# Design review: a minibinder against a Pseudonocardiaceae FXSXX-COOH protein

The starting design is a 90-residue minibinder that sets two helices and their connecting loop against an FXSXX-COOH protein from Pseudonocardiaceae. All structures and binding outcomes here come from computation, not experiment.

Target sequence: MATTARQSDHHVDIVSGELVREFQDVLPISTVTDVVAIARHDLEGQIVPEALQEMLHRLAHHRLSALPGSHR

Starting design: SSLKVGIKAKRELDKNGNLVFDVKVESESEKAEDIRELLSRILAYAKEYTLEQMVKLVPNVLEIFFGPKIKVLYAEKKESGEYVIDLEVN

In silico complex, binder last:
Amino acid sequence: MATTARQSDHHVDIVSGELVREFQDVLPISTVTDVVAIARHDLEGQIVPEALQEMLHRLAHHRLSALPGSHR
Amino acid sequence: SSLKVGIKAKRELDKNGNLVFDVKVESESEKAEDIRELLSRILAYAKEYTLEQMVKLVPNVLEIFFGPKIKVLYAEKKESGEYVIDLEVN
């Protein structure tokens, strides 16, 4: 694990909160948080923390938008 | 039918001396310029500047535009330092 757990948790928490607020009316909250966690795992070791929040948000948002009934 | 995307990327210094990536996207997709712009920003933040890292990161960026069915067909880091990555998107 190249990223410290503290940094990873902070970015996941921020992005999860943003996307829960956006998708909570159309997707279960647990689905949103699971998609964010999986996207975080997929990015592990690829980018430095300074850009992780943007990339995580963009990737997770795209995946959530591709789920049925997830228009926002 | 499948879509081909060709990525050429090389680290450069901009006019202010900042390290950036000069990215060229060869694709019939209308999204090519948006891909070029996002890649040029994101690749500058890659954890490592190796071919192995580029072949992991570039498909994740392309997923934002196309979805997850992306194959790397060819990848090379030239002696010049230029990365060449050819992908197929479905």

On the binder's first helix, Arg41 forms a salt bridge with target Glu54. The connecting loop makes backbone hydrogen bonds with target Gln46 and Val48. On the second helix, Ile64 rests against target Met55, Arg58 and Leu59, while Glu63 pairs with target Arg63.

Each mutant changes only the binder and is compared with the reference, the best design so far.

## 1. Positions 43 and 68

This mutant has alanine in place of Leu43 and glycine in place of Pro68, loop residues with no lasting target contact. The pair is predicted to be beneficial and is carried forward. Neither new residue engages the target, so contacts do not explain the gain.

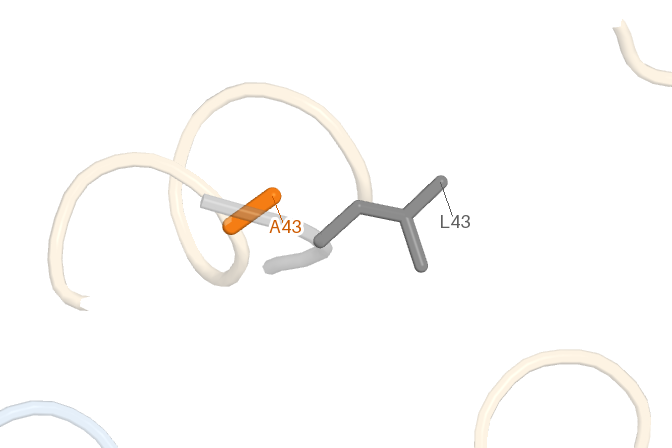
Alanine in place of Leu43, with old side chains gray, new ones orange and target residues blue, though none is near enough to appear here. In every panel, a dashed line is a polar contact in that particular model; the discussion ignores those that don't recur across predictions.

## 2. Positions 38 and 57

Phenylalanine goes in place of Leu38, which touches target Arg58, and threonine in place of Leu57, which touches target Ile47. Predicted affinity falls, and the reference stands. Phe38 spreads across target Glu54, Met55 and Arg58, but Thr57 only grazes target Gln46 and Ile47. Lost nonpolar packing at 57 may outweigh what the ring adds.

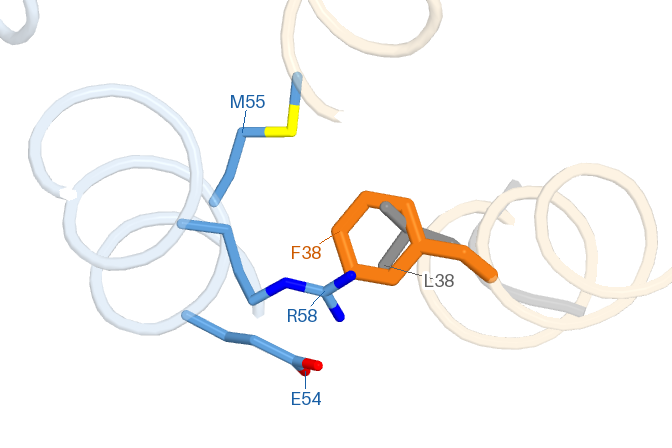
Phenylalanine in place of Leu38, with target Glu54, Met55 and Arg58.

## 3. Positions 38 and 64

The changes are valine in place of Leu38, beside target Arg58, and asparagine in place of Ile64, which covers target Met55, Arg58 and Leu59. They are expected to hurt greatly and are dropped. No reliable binding arrangement emerges, possibly because a polar amide suits that largely nonpolar patch poorly.

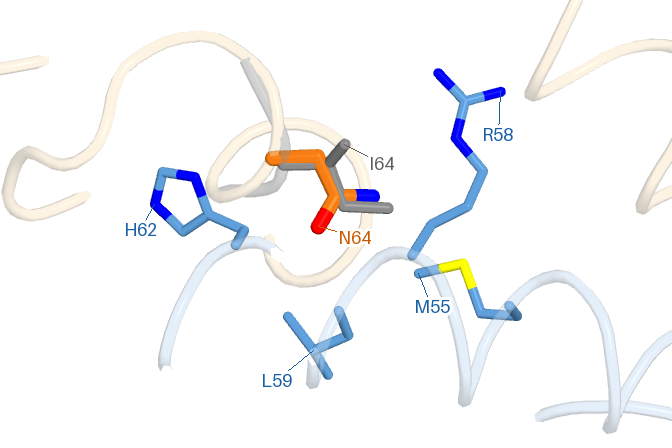
Asparagine in place of Ile64, overlaid on the reference pose, with target Met55, Arg58, Leu59 and His62.

## 4. Positions 42, 59 and 60

This mutant puts valine in place of Ile42, lysine in place of Pro59 and leucine in place of Asn60. Ile42 touches target Ala51 and Met55, Pro59 has no steady partner, and Asn60 meets target Leu43 and hydrogen-bonds to target Gln46. Predicted affinity rises sharply, making this the reference.

Val42 adds packing against target Ile47 and a backbone hydrogen bond with target Val48, while Leu60 lies against target Asp42 and Leu59. Binder Tyr49 gains a hydrogen bond to the backbone of target Gln46, though binder Tyr45 and Leu57 lose some packing. The smaller valine may seat the binder closer, leucine may suit its nonpolar neighbor, and removing proline may steady the second helix. Their contributions cannot be separated.

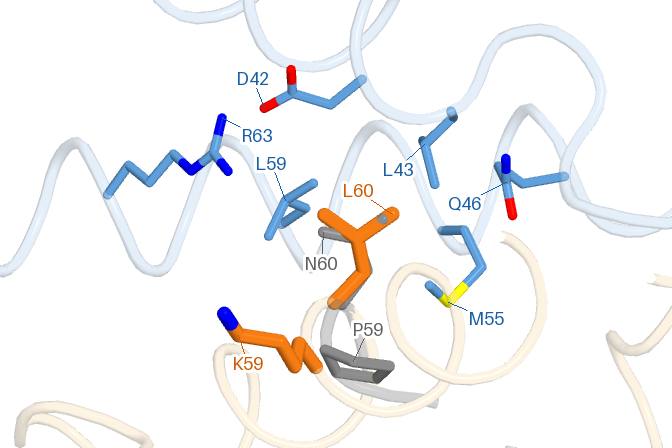
Leucine in place of Asn60 and lysine in place of Pro59, with target Asp42, Leu43, Gln46 and Leu59.

## 5. Positions 41, 42 and 66

Histidine goes in place of Arg41, the partner of target Glu54, and methionine in place of Val42, which nestles among target Ile47, Ala51 and Met55. Tyrosine goes in place of Phe66, whose backbone bonds to target His62. The set is predicted to be strongly deleterious and is discarded. The binder cannot be placed with confidence, perhaps because of a lost salt bridge and crowding at 42.

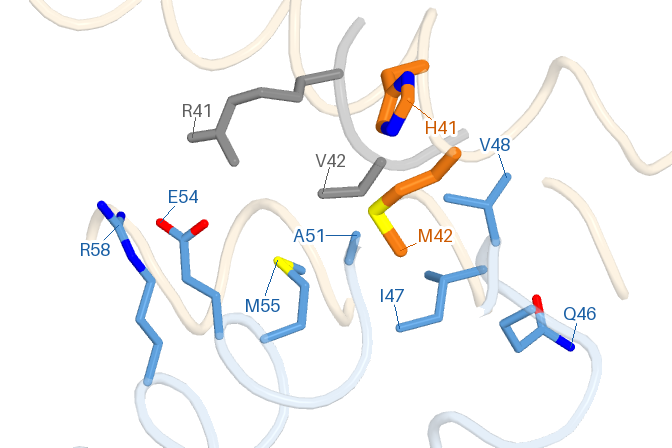
Methionine in place of Val42 and histidine in place of Arg41, with target Ile47, Ala51, Glu54 and Met55.

## 6. Positions 41, 53 and 64

Here tryptophan stands in place of Arg41, threonine in place of Gln53 and leucine in place of Ile64. The old residues respectively pair with target Glu54, brush target Gln46, and cover target Met55, Arg58 and Leu59. The mutant underperforms badly in silico and is dropped.

Trp41 touches target Ala51 and Glu54 without a salt bridge, Thr53 meets target Gln46, and Leu64 shifts from target Met55 toward His62. Binder Val42 also loses its backbone bond, suggesting a less favorable seating.

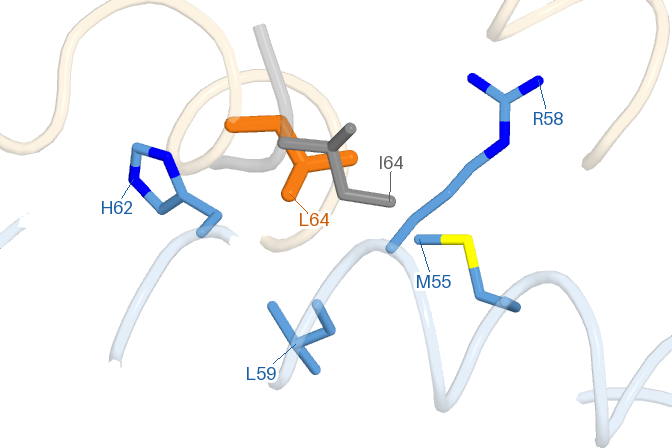
Leucine in place of Ile64, with target Met55, Arg58, Leu59 and His62.

## 7. Positions 53 and 56

Asparagine goes in place of Gln53, which grazes target Gln46, and threonine in place of Lys56, which lies along target Asp42 and Gln46. Predicted affinity falls steeply, so neither stays. Asn53 bonds to the backbone of target Gln46, but Thr56 misses target Asp42, and binder Val42 loses target Ile47, Val48 and Ala51. The new bonding apparently cannot repay those losses.

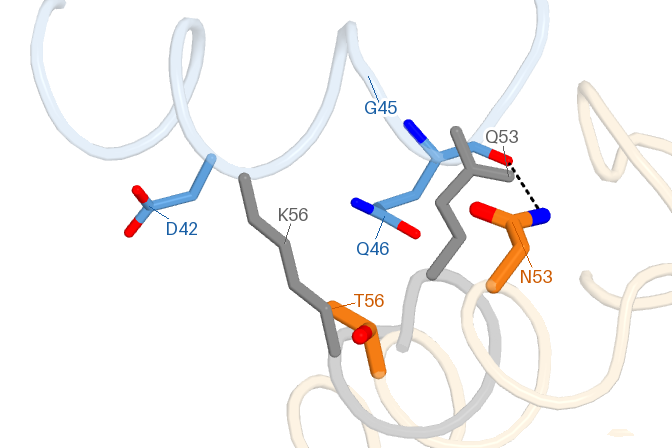
Threonine in place of Lys56 and asparagine in place of Gln53, with target Asp42, Gly45 and Gln46.

## 8. Positions 21 and 45

This mutant has tyrosine in place of Phe21, a strand residue off the interface, and proline in place of Tyr45, a loop residue against target Val48. It is expected to enhance affinity and becomes the reference. Tyr21 has no lasting target contact and Pro45 only brushes target Val48, so contacts offer no explanation. Proline might stiffen the loop in a useful shape.

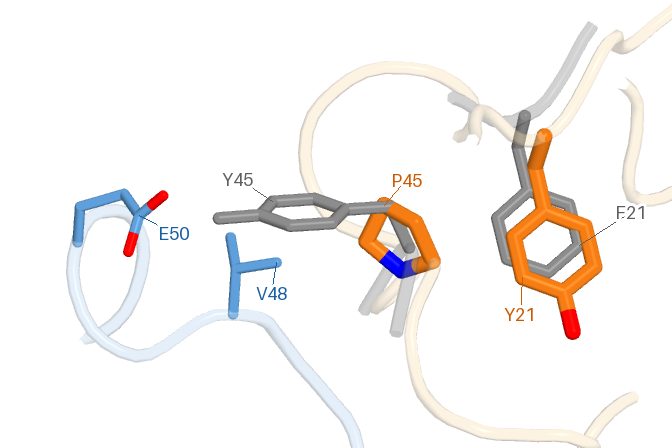
Proline in place of Tyr45 and tyrosine in place of Phe21, with target Val48 and Glu50.

## 9. Positions 42, 49 and 60

The changes are leucine in place of Val42, phenylalanine in place of Tyr49 and tyrosine in place of Leu60. Val42 faces target Ile47, Ala51 and Met55, Tyr49 bonds to target Gln46, and Leu60 touches target Asp42 and Leu59. The combination is expected to hurt severely and is set aside. No dependable complex is modelled; added bulk and the missing hydroxyl at 49 are both plausible causes.

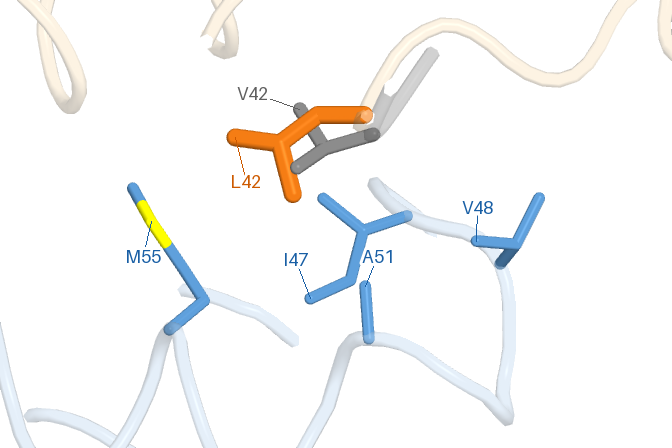
Leucine in place of Val42, with target Ile47, Val48, Ala51 and Met55.

## 10. Positions 42, 43 and 60

Arginine goes in place of Val42, by target Ile47, Ala51 and Met55; leucine in place of Ala43, which skims target Val48; and tyrosine in place of Leu60, by target Asp42 and Leu59. Predicted affinity falls sharply, leaving the reference unchanged. The binder's placement is uncertain. Burying a large, charged residue at 42 is probably costly, though the other changes may contribute.

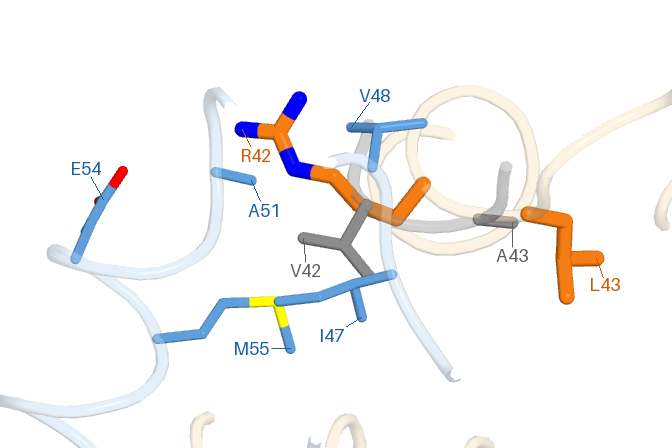
Arginine in place of Val42 and leucine in place of Ala43, with target Ile47, Val48, Ala51 and Met55.

## 11. Positions 19 and 49

This mutant has proline in place of Leu19, a strand residue outside the interface, and phenylalanine in place of Tyr49, which bonds to the backbone of target Gln46. It is predicted to be highly deleterious and is dropped. Phe49 still touches target Gln46 but lacks the hydrogen bond. The hydroxyl may matter, although proline could also disrupt the binder's sheet.

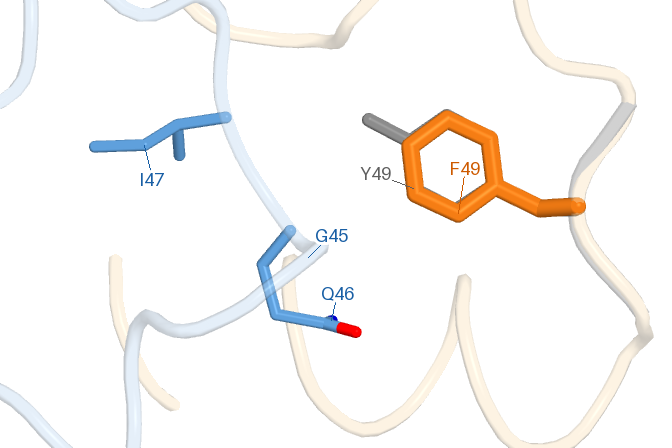
Phenylalanine in place of Tyr49, with target Gly45, Gln46 and Ile47.

## 12. Positions 41 and 42

Lysine goes in place of Arg41, paired with target Glu54, and tyrosine in place of Val42, against target Ile47, Ala51 and Met55. The pair is expected to reduce affinity greatly and is not kept. Lys41 preserves the salt bridge, and Tyr42 retains valine's contacts while adding target Glu54. However, binder Leu38 leaves target Met55, hinting that the ring displaces neighboring packing.

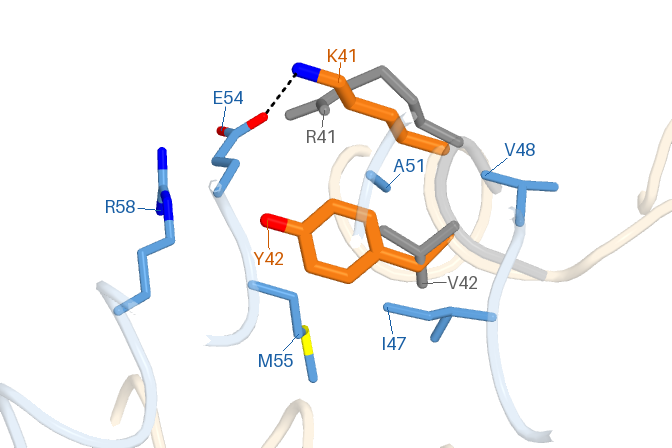
Tyrosine in place of Val42 and lysine in place of Arg41, with target Ile47, Ala51, Glu54 and Met55.

## 13. Positions 45 and 60

The changes are methionine in place of Pro45, which brushes target Val48, and valine in place of Leu60, against target Asp42 and Leu59. The mutant underperforms heavily in silico and is discarded. It yields no trustworthy pose. Valine's shorter reach and weaker helix preference may be responsible, as may a looser loop.

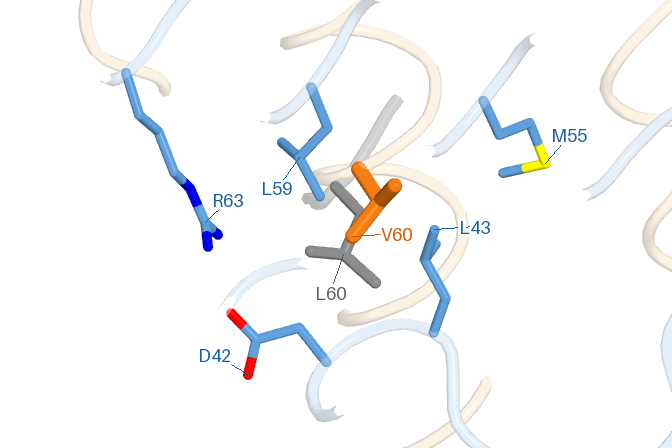
Valine in place of Leu60, with target Asp42, Leu43 and Leu59.

## 14. Positions 49 and 60

Asparagine goes in place of Tyr49, the partner of target Gln46, and methionine in place of Leu60, beside target Asp42 and Leu59. Predicted affinity falls, and the reference holds. Met60 keeps leucine's contacts and adds target Leu43 and Gln46, but Asn49 disengages and binder Lys56 loses target Gln46. Those losses may account for the decline.

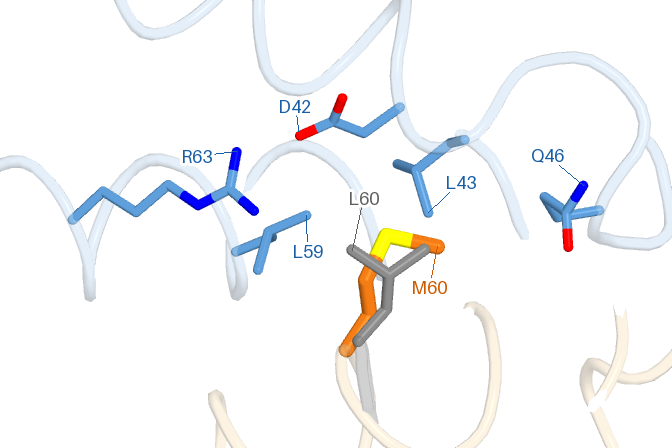
Methionine in place of Leu60, with target Asp42, Leu43, Gln46 and Leu59.

## 15. Positions 53 and 60

This mutant has isoleucine in place of Gln53, at the edge of target Gln46, and serine in place of Leu60, against target Asp42 and Leu59. It is expected to hurt greatly and is dropped. Ile53 remains peripheral, while Ser60 scarcely reaches target Leu43, Gln46 and Leu59. Small, polar serine probably leaves that surface poorly covered.

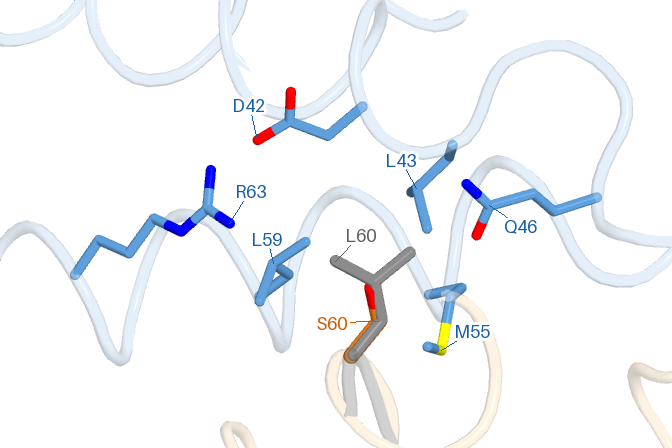
Serine in place of Leu60, with target Asp42, Leu43, Gln46 and Leu59.

## 16. Positions 38 and 57

Lysine goes in place of Leu38, which rests on target Met55, and tryptophan in place of Leu57, which skims target Gln46 and Ile47. Predicted affinity falls steeply, and neither is kept. With no credible complex to inspect, the causes are tentative: lysine may be repelled by target Arg58, and tryptophan may be too bulky.

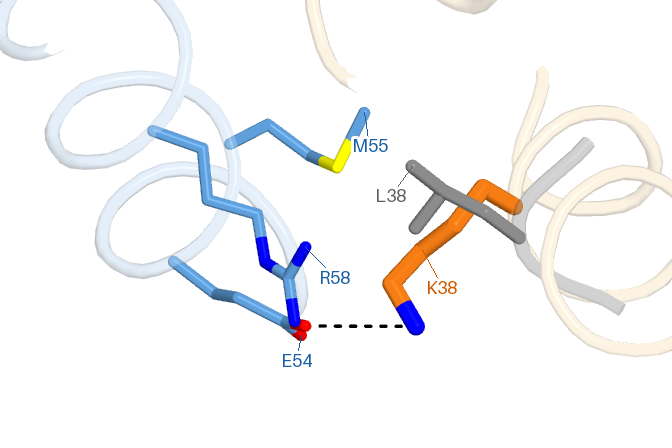
Lysine in place of Leu38, with target Glu54, Met55 and Arg58.

## What this target wants from a binder

Mutant 8 is the best design overall, with a confidently modelled interface and far better predicted binding than the start. It carries Tyr21, Val42, Ala43, Pro45, Lys59, Leu60 and Gly68.

Final design: SSLKVGIKAKRELDKNGNLVYDVKVESESEKAEDIRELLSRVAAPAKEYTLEQMVKLVKLVLEIFFGGKIKVLYAEKKESGEYVIDLEVN

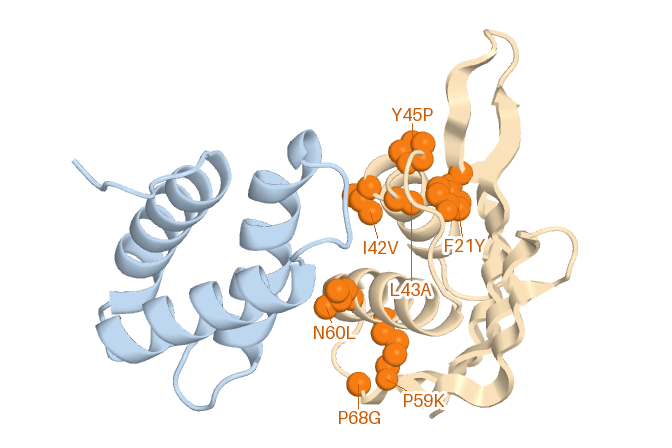
The final complex, with the target pale blue, the binder pale orange and side chains that differ from the start as orange spheres.

Every mutant combines changes, so preferences at single positions are inferences. The predictions favor closely fitted aliphatic side chains: compact Val42 against target Ile47, Ala51 and Met55; Leu38 on target Met55; Leu60 by target Asp42 and Leu59; and Ile64 across target Met55, Arg58 and Leu59.

Around this core, they favor a positive residue at binder position 41 for target Glu54, tyrosine at 49 for the backbone of target Gln46, and a long lysine at 56 reaching target Asp42. Binder Glu63 pairs with target Arg63, though no mutant tests it.

The predictions argue against bulk or charge at binder position 42, short or aromatic residues at 60, polar residues at 38 and 64, and losing the hydroxyl at 49. Extra contacts alone are not expected to help when they cost this existing fit.